Designing a minibinder against an Aquimarina DUF3887 domain-containing protein

The starting design is a 76-residue minibinder that lays its first strand and a helix against a DUF3887 domain-containing protein from Aquimarina.

Target sequence: MKHTLILLFSTVLSMTITAQEADAYKKVTTSFTEHFNQQDAAAIFELYTPETQNDITKEGVAAFVKGCYSQFGKLTQTEFQNTSGKVHTYTATFEKASLSMELLLDDQDKIISIQFDQL

Starting design: EPYYFEIFYKPENGAAFVLEMERDEDDPNKVRLKIYEKKDGESKLLGEYMLDDSEDSNFWMRIFKIKKEYRDKYLQ

Residues belong to the binder unless labelled as the target's. On the strand, Y4 pairs its backbone with target T57, and F5 rests on target G60 and F64. On the helix, W60, M61 and F64 cover a hydrophobic patch that includes target F64, C68, F72 and L99, while R71 forms a salt bridge with target E102.

All structures and binding changes here come from computation, not from laboratory measurement. Each step alters the template, meaning the best design so far, and its substitutions carry forward only if predicted binding improves.

1. Y9 touches target I112, and F64 sits in the hydrophobic patch. Could Y to S at position 9, with F to K at position 64, give the binder a tighter hold?

Result: No, a far looser hold is predicted, and the variant cannot be placed reliably. Burying a charge in the patch is a plausible cause, though losing the Y9 ring may also matter.

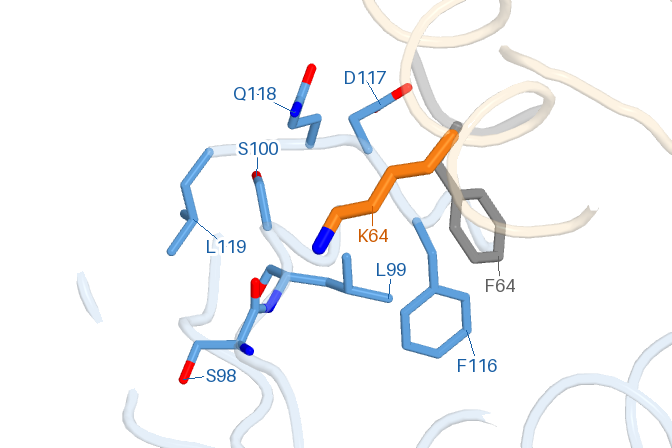
F to K at position 64, overlaid on the earlier pose near target L99 and F116, with the old side chain gray, the new one orange and target residues blue. Here and below, any dashes link polar atoms that lie close in one sampled model; the discussion ignores those that don't recur across predictions.

2. Y4 lies against target I56 and hydrogen bonds with target T57. Is the variant with Y to E at position 4 worse at binding than the template?

Result: Yes, it is predicted to be worse. Backbone pairing with target T57 survives, but the packing on target I56 goes, suggesting that this site needs a nonpolar surface.

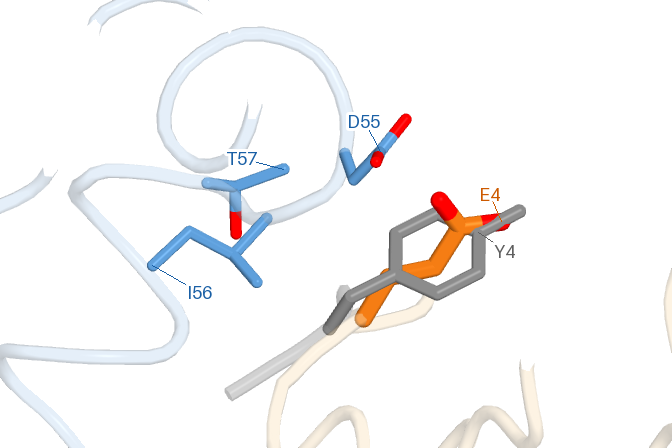
Y to E at position 4, beside target D55, I56 and T57.

3. F59, on the helix, only grazes target Q71. Would the variant with F to Y at position 59 bind less well than the template?

Result: Yes, far less well in the prediction, with no dependable binding arrangement. The slight original contact does not explain why an added hydroxyl costs so much.

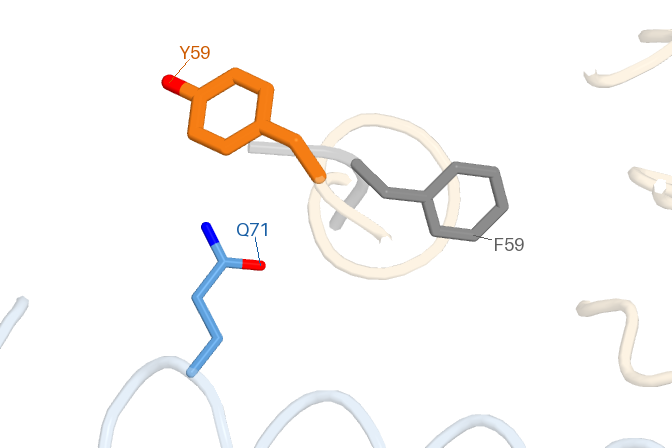
F to Y at position 59, overlaid on the earlier pose near target Q71.

4. Y3 touches target E59, G60 and A63, and K38 forms a salt bridge with target D55. P11 has no lasting contact, and K65 brushes target Q118. Would weaker binding be expected from Y to L at position 3, P to W at 11, K to Y at 38 and K to L at 65?

Result: No, comparable binding is predicted, and the template stays. L3, W11 and Y38 make no stable contact, while L65 meets target Q118. The binder shifts, and new bonds from I7 and K10 to target D55 may offset the losses.

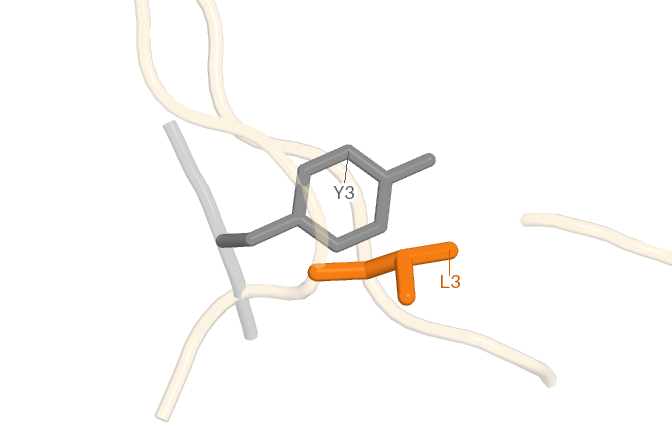
Y to L at position 3, with the old binder overlaid on the new pose and no target residue near enough to draw.

5. On the first strand, E6 touches target Q115, while K10 has no regular partner. If the template acquires E to L at position 6 and K to D at position 10, which way would binding move?

Result: Upward, by prediction, and this becomes the template. L6 rests on target S113, and D10 makes no lasting contact. Leucine may suit the target's strand better than a charged side chain, but neither substitution is tested alone.

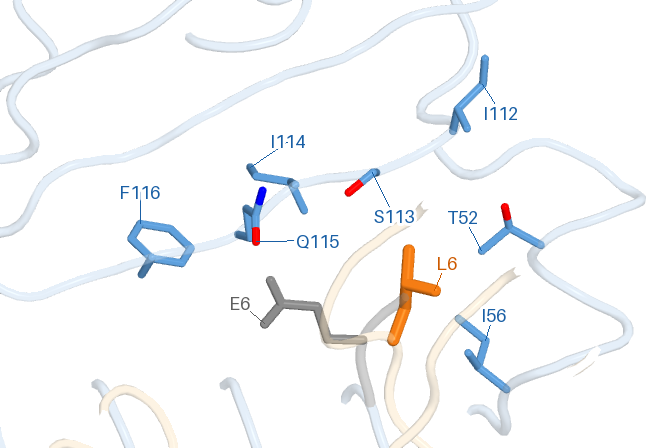
E to L at position 6, near target I112, S113 and Q115.

6. Y4 now packs against target I56 and T57, still pairing backbones with the latter. Should the variant with Y to I at position 4 bind worse than the template?

Result: No, it is expected to bind better and becomes the template. I4 keeps the same contacts, while the L6 and I7 backbones gain hydrogen bonds to target Q115. Isoleucine favors strands and probably supplies the nonpolar packing that glutamate lacks.

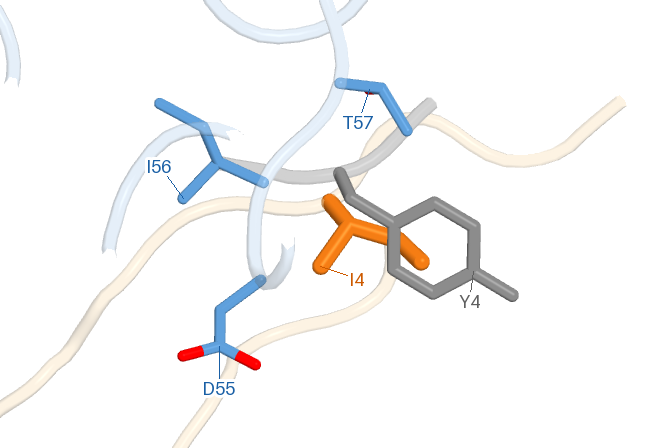
Y to I at position 4, beside target D55, I56 and T57.

7. N58, in the loop before the helix, hydrogen bonds to target Q71. Could N to G at position 58 tighten the hold?

Result: No, the modelled hold is far looser. G58 scarcely reaches target Q71, the binder shifts, and L6 and Y9 lose contacts. This template may rely on the N58 bond to position its helix.

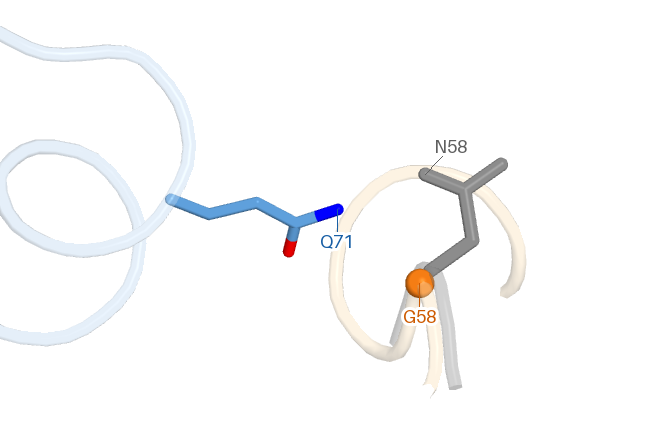
N to G at position 58, beside target Q71.

8. F5 rests on target G60 and F64, and N58 bonds to target Q71. Is the variant with F to L at position 5 and N to H at position 58 worse at binding?

Result: Yes, it is predicted to be much worse. L5 keeps target G60 but loses target F64, and H58 finds no steady partner. Either the smaller side chain at 5 or the missing hydrogen bond could be responsible.

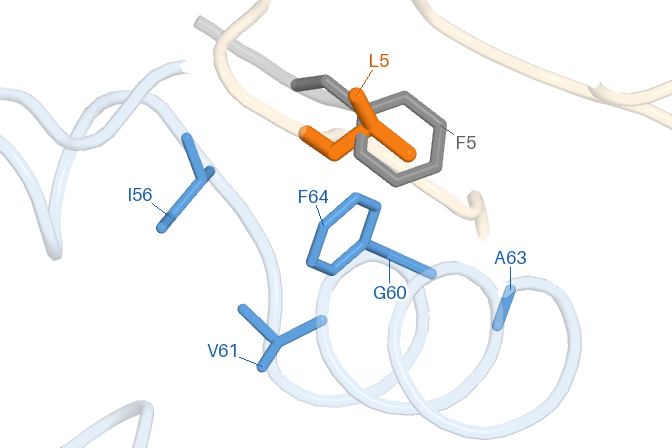
F to L at position 5, near target G60 and F64.

9. Y9 touches target I112 and hydrogen bonds to target T52 and D55. W60 spreads over target A63, F64, G67, C68 and F72. Would Y to K at position 9, with W to P at position 60, make the design bind less well?

Result: Yes, far less well, as computed. K9 keeps only target I112, and P60 touches just target Q71 and F72. Losing tryptophan's broad face probably hurts, although the lost Y9 bonds may contribute.

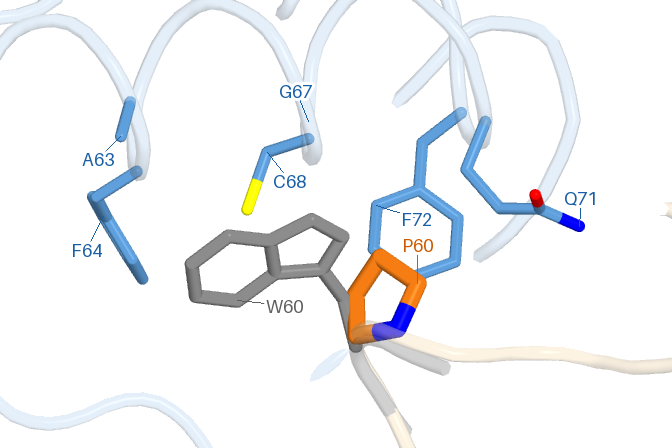
W to P at position 60, facing target F64, G67, Q71 and F72.

10. R71 now hydrogen bonds to target Q115 and forms a salt bridge with target D117. Would weaker binding be expected from R to F at position 71?

Result: Yes, much weaker binding is predicted. F71 lies against target Q115 but makes neither polar bond, and L6 and I7 lose their bonds to that residue. This acidic edge of the target seems to prefer a positive charge.

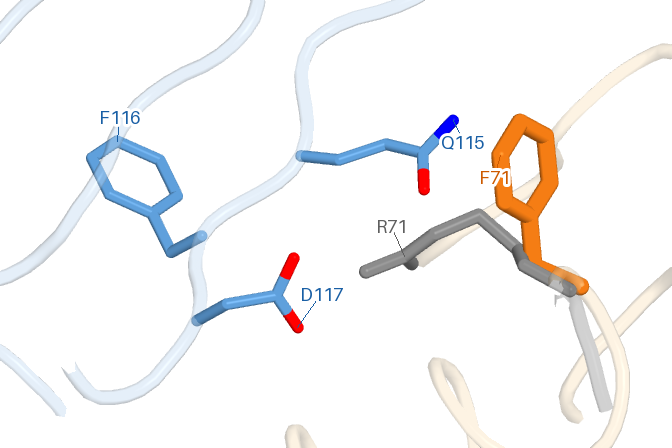
R to F at position 71, near target Q115, F116 and D117.

11. K68 leans on target D117, and R71 bonds to target Q115 and D117. Supposing the template acquires K to I at position 68 and R to L at position 71, where would binding go?

Result: Sharply downward, the prediction says. I68 still touches target D117, but L71 only skims target Q115. The lost salt bridge is a likely cause, consistent with step 10, though the effect of I68 is not isolated.

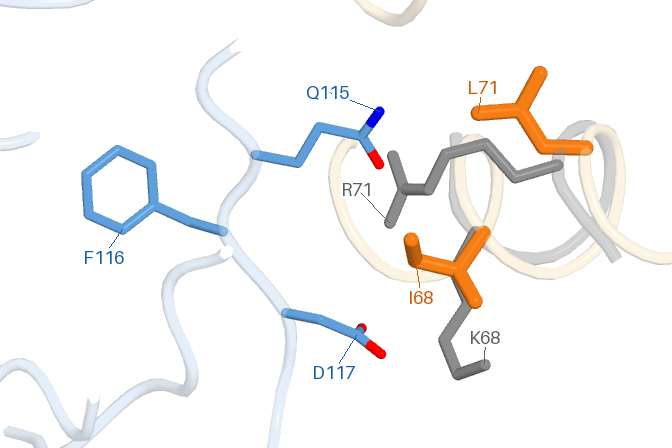
R to L at position 71 and K to I at position 68, near target Q115 and D117.

12. P2 and F59 lightly touch target T57 and Q71, respectively. Y3 lies on target E59, G60 and A63, and F64 occupies the hydrophobic patch. Should P to V at position 2, Y to E at 3, F to L at 59 and F to I at 64 worsen binding?

Result: No, better binding is expected, and this becomes the template. The V2 and L59 backbones hydrogen bond to target T57 and Q71, respectively. E3 touches target E59 and A63, and I64 meets target F72, L99, F116 and D117. The new bonds may secure strand and helix while position 64 stays hydrophobic, but no single substitution can be credited.

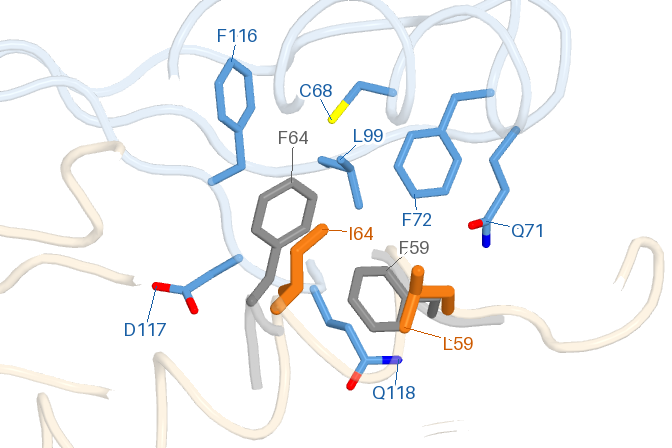
F to I at position 64 and F to L at position 59, near target Q71, F72, L99 and F116.

13. K65 rests on target Q118, and K68 just reaches target D117. Could K to Q at position 65, with K to R at position 68, give a tighter hold?

Result: No, a looser hold is predicted. Q65 keeps its contact and R68 gains a salt bridge with target D117, so the contacts do not explain the decline.

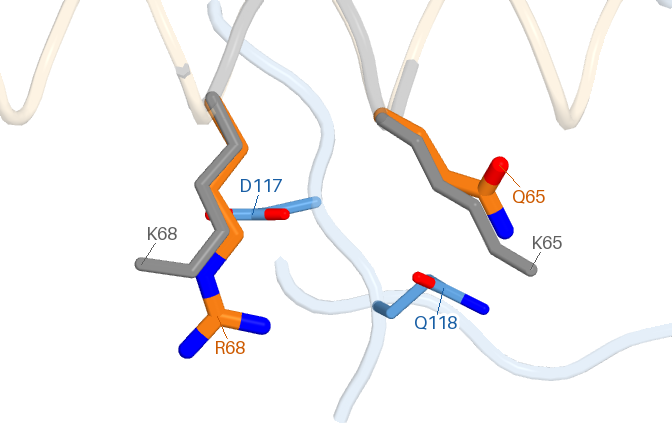
K to R at position 68 and K to Q at position 65, beside target D117 and Q118.

14. K68 grazes target D117, while R71 now pairs with target E102 and touches target Q115. Is the variant with K to R at position 68 and R to K at position 71 worse at binding?

Result: No, it is computed to be equivalent, so the template stays. R68 remains marginal, and K71 forms salt bridges with target E102 and D117. Keeping the positive charge probably preserves this position's role.

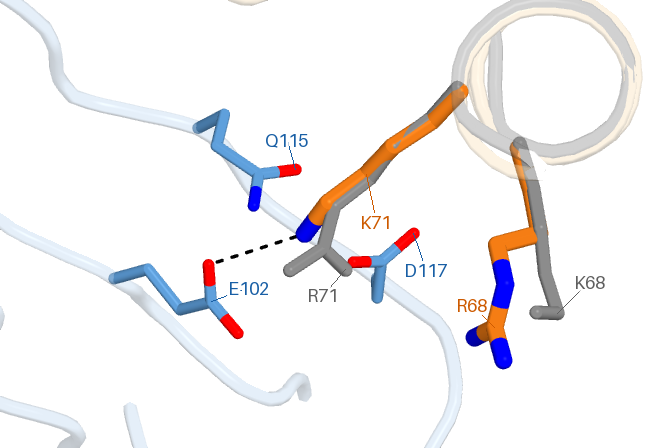
R to K at position 71 and K to R at position 68, near target E102, Q115 and D117.

15. V2 hydrogen bonds through its backbone to target T57. Would the variant with V to W at position 2 bind less well?

Result: Yes, far less well, as modelled. W2 hardly meets target T57, and the bond from L59 to target Q71 also disappears. The bulky ring may keep the end of the chain from settling against the target.

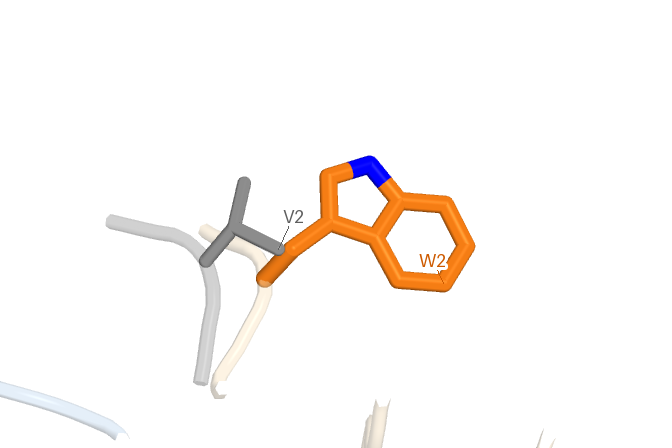
V to W at position 2, with no target residue near enough to draw.

16. M21, on the second strand, brushes target A63, and R71 contacts target E102 and Q115. Would weaker binding be expected from M to Q at position 21 and R to K at position 71?

Result: Yes, far weaker binding is predicted. Q21 still brushes target A63 and K71 pairs with target E102 and D117, but L59 and W60 lose their bonds to target Q71. Since K71 is tolerated in step 14, suspicion falls on Q21, whose polarity may disturb the binder's own packing.

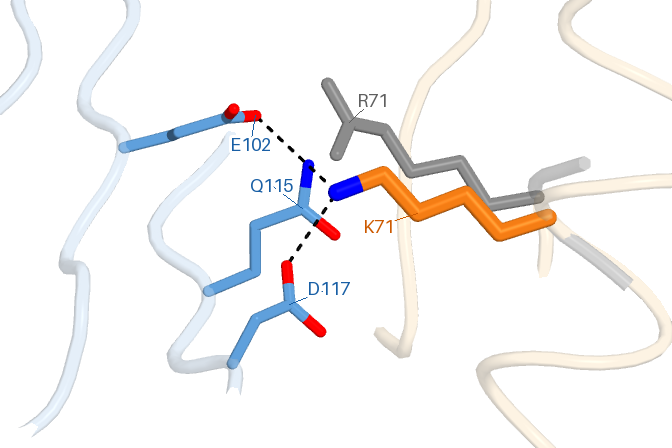
R to K at position 71, near target E102, Q115 and D117.

17. E3 touches target E59 and A63, and V18 skims target D55 and I56. W60 covers the target helix, and K67 bonds to target Q115, F116 and D117. With E to H at position 3, V to N at 18, W to T at 60 and K to W at 67, which way would binding move?

Result: Steeply downward, by prediction, and no trustworthy placement emerges. Removing the W60 ring and the K67 charge plausibly undermines the helix's grip, though the substitutions cannot be separated.

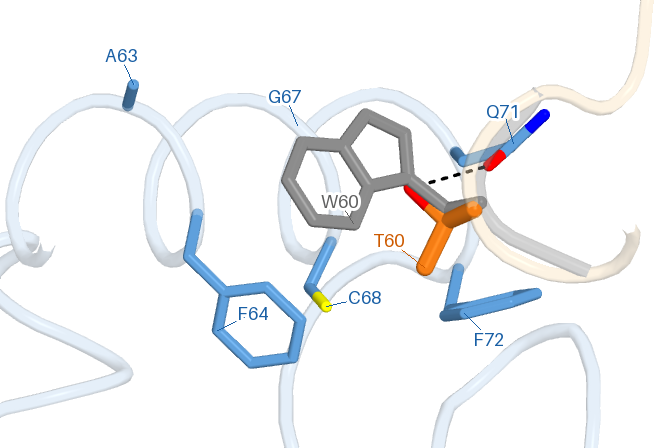
W to T at position 60, near target F64, G67, C68 and F72.

18. K65 lies against target Q118. Should K to Q at position 65, on its own, make binding worse?

Result: No, about the same binding is expected, and the template stays. Q65 adds a hydrogen bond to target Q118 without evident benefit. The decline in step 13 therefore seems to involve R68 or the combination.

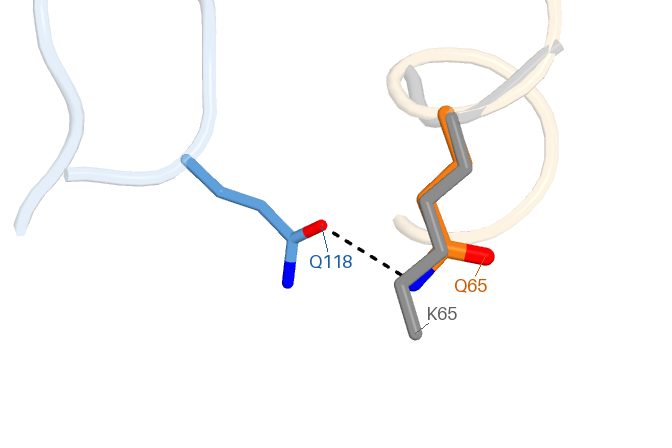
K to Q at position 65, beside target Q118.

19. N58 hydrogen bonds to target Q71, and K68 lightly touches target D117. Could N to G at position 58, with K to R at position 68, tighten the hold?

Result: No, the predicted hold stays similar, and the template is unchanged. G58 loses the hydrogen bond, while R68 forms a salt bridge with target D117. That bridge, or this template's bond from L59 to target Q71, may explain why glycine is tolerated here but not in step 7.

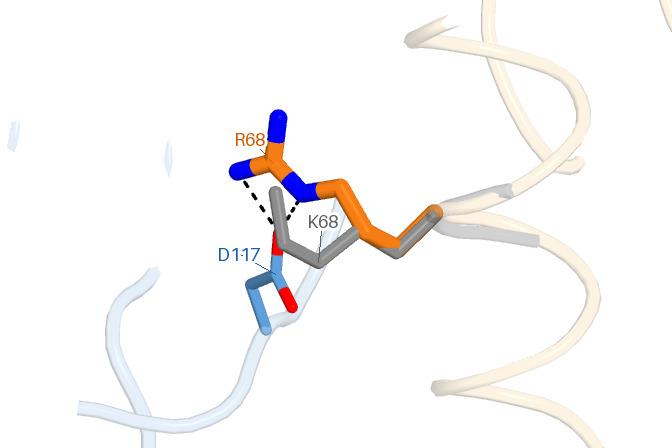
K to R at position 68, beside target D117.

The best design comes from step 12 and is predicted to bind far better than the start, with a confidently modelled interface. It carries V2, E3, I4, L6, D10, L59 and I64.

Final design: EVEIFLIFYDPENGAAFVLEMERDEDDPNKVRLKIYEKKDGESKLLGEYMLDDSEDSNLWMRIIKIKKEYRDKYLQ

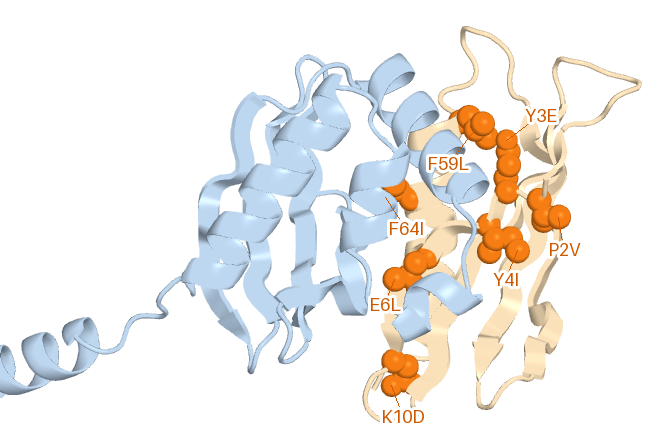
The final complex, with the target pale blue, the binder pale orange and side chains that differ from the start as orange spheres.

Along the binder's first strand, the predictions favor backbone bonds from positions 2 and 4 to target T57, with a compact residue at 2 and isoleucine at 4 against target I56. The best design also has phenylalanine at 5, leucine at 6 and tyrosine at 9, meeting target F64, Y48 and I112, respectively.

On the helix, they favor tryptophan at 60 and hydrophobic side chains at 61 and 64 over the patch around target F72 and L99, although these positions are never varied alone. Positions 58 to 60 supply hydrogen bonds to target Q71, and positive charges at 67 and 71 suit target D117 and E102.

The predictions argue against glutamate at 4, tryptophan at 2, tyrosine at 59 and hydrophobic replacements at 71. Less directly, from combined substitutions, they also discourage a charge at 64, a polar residue at 21 and removal of the rings at 5, 9 or 60.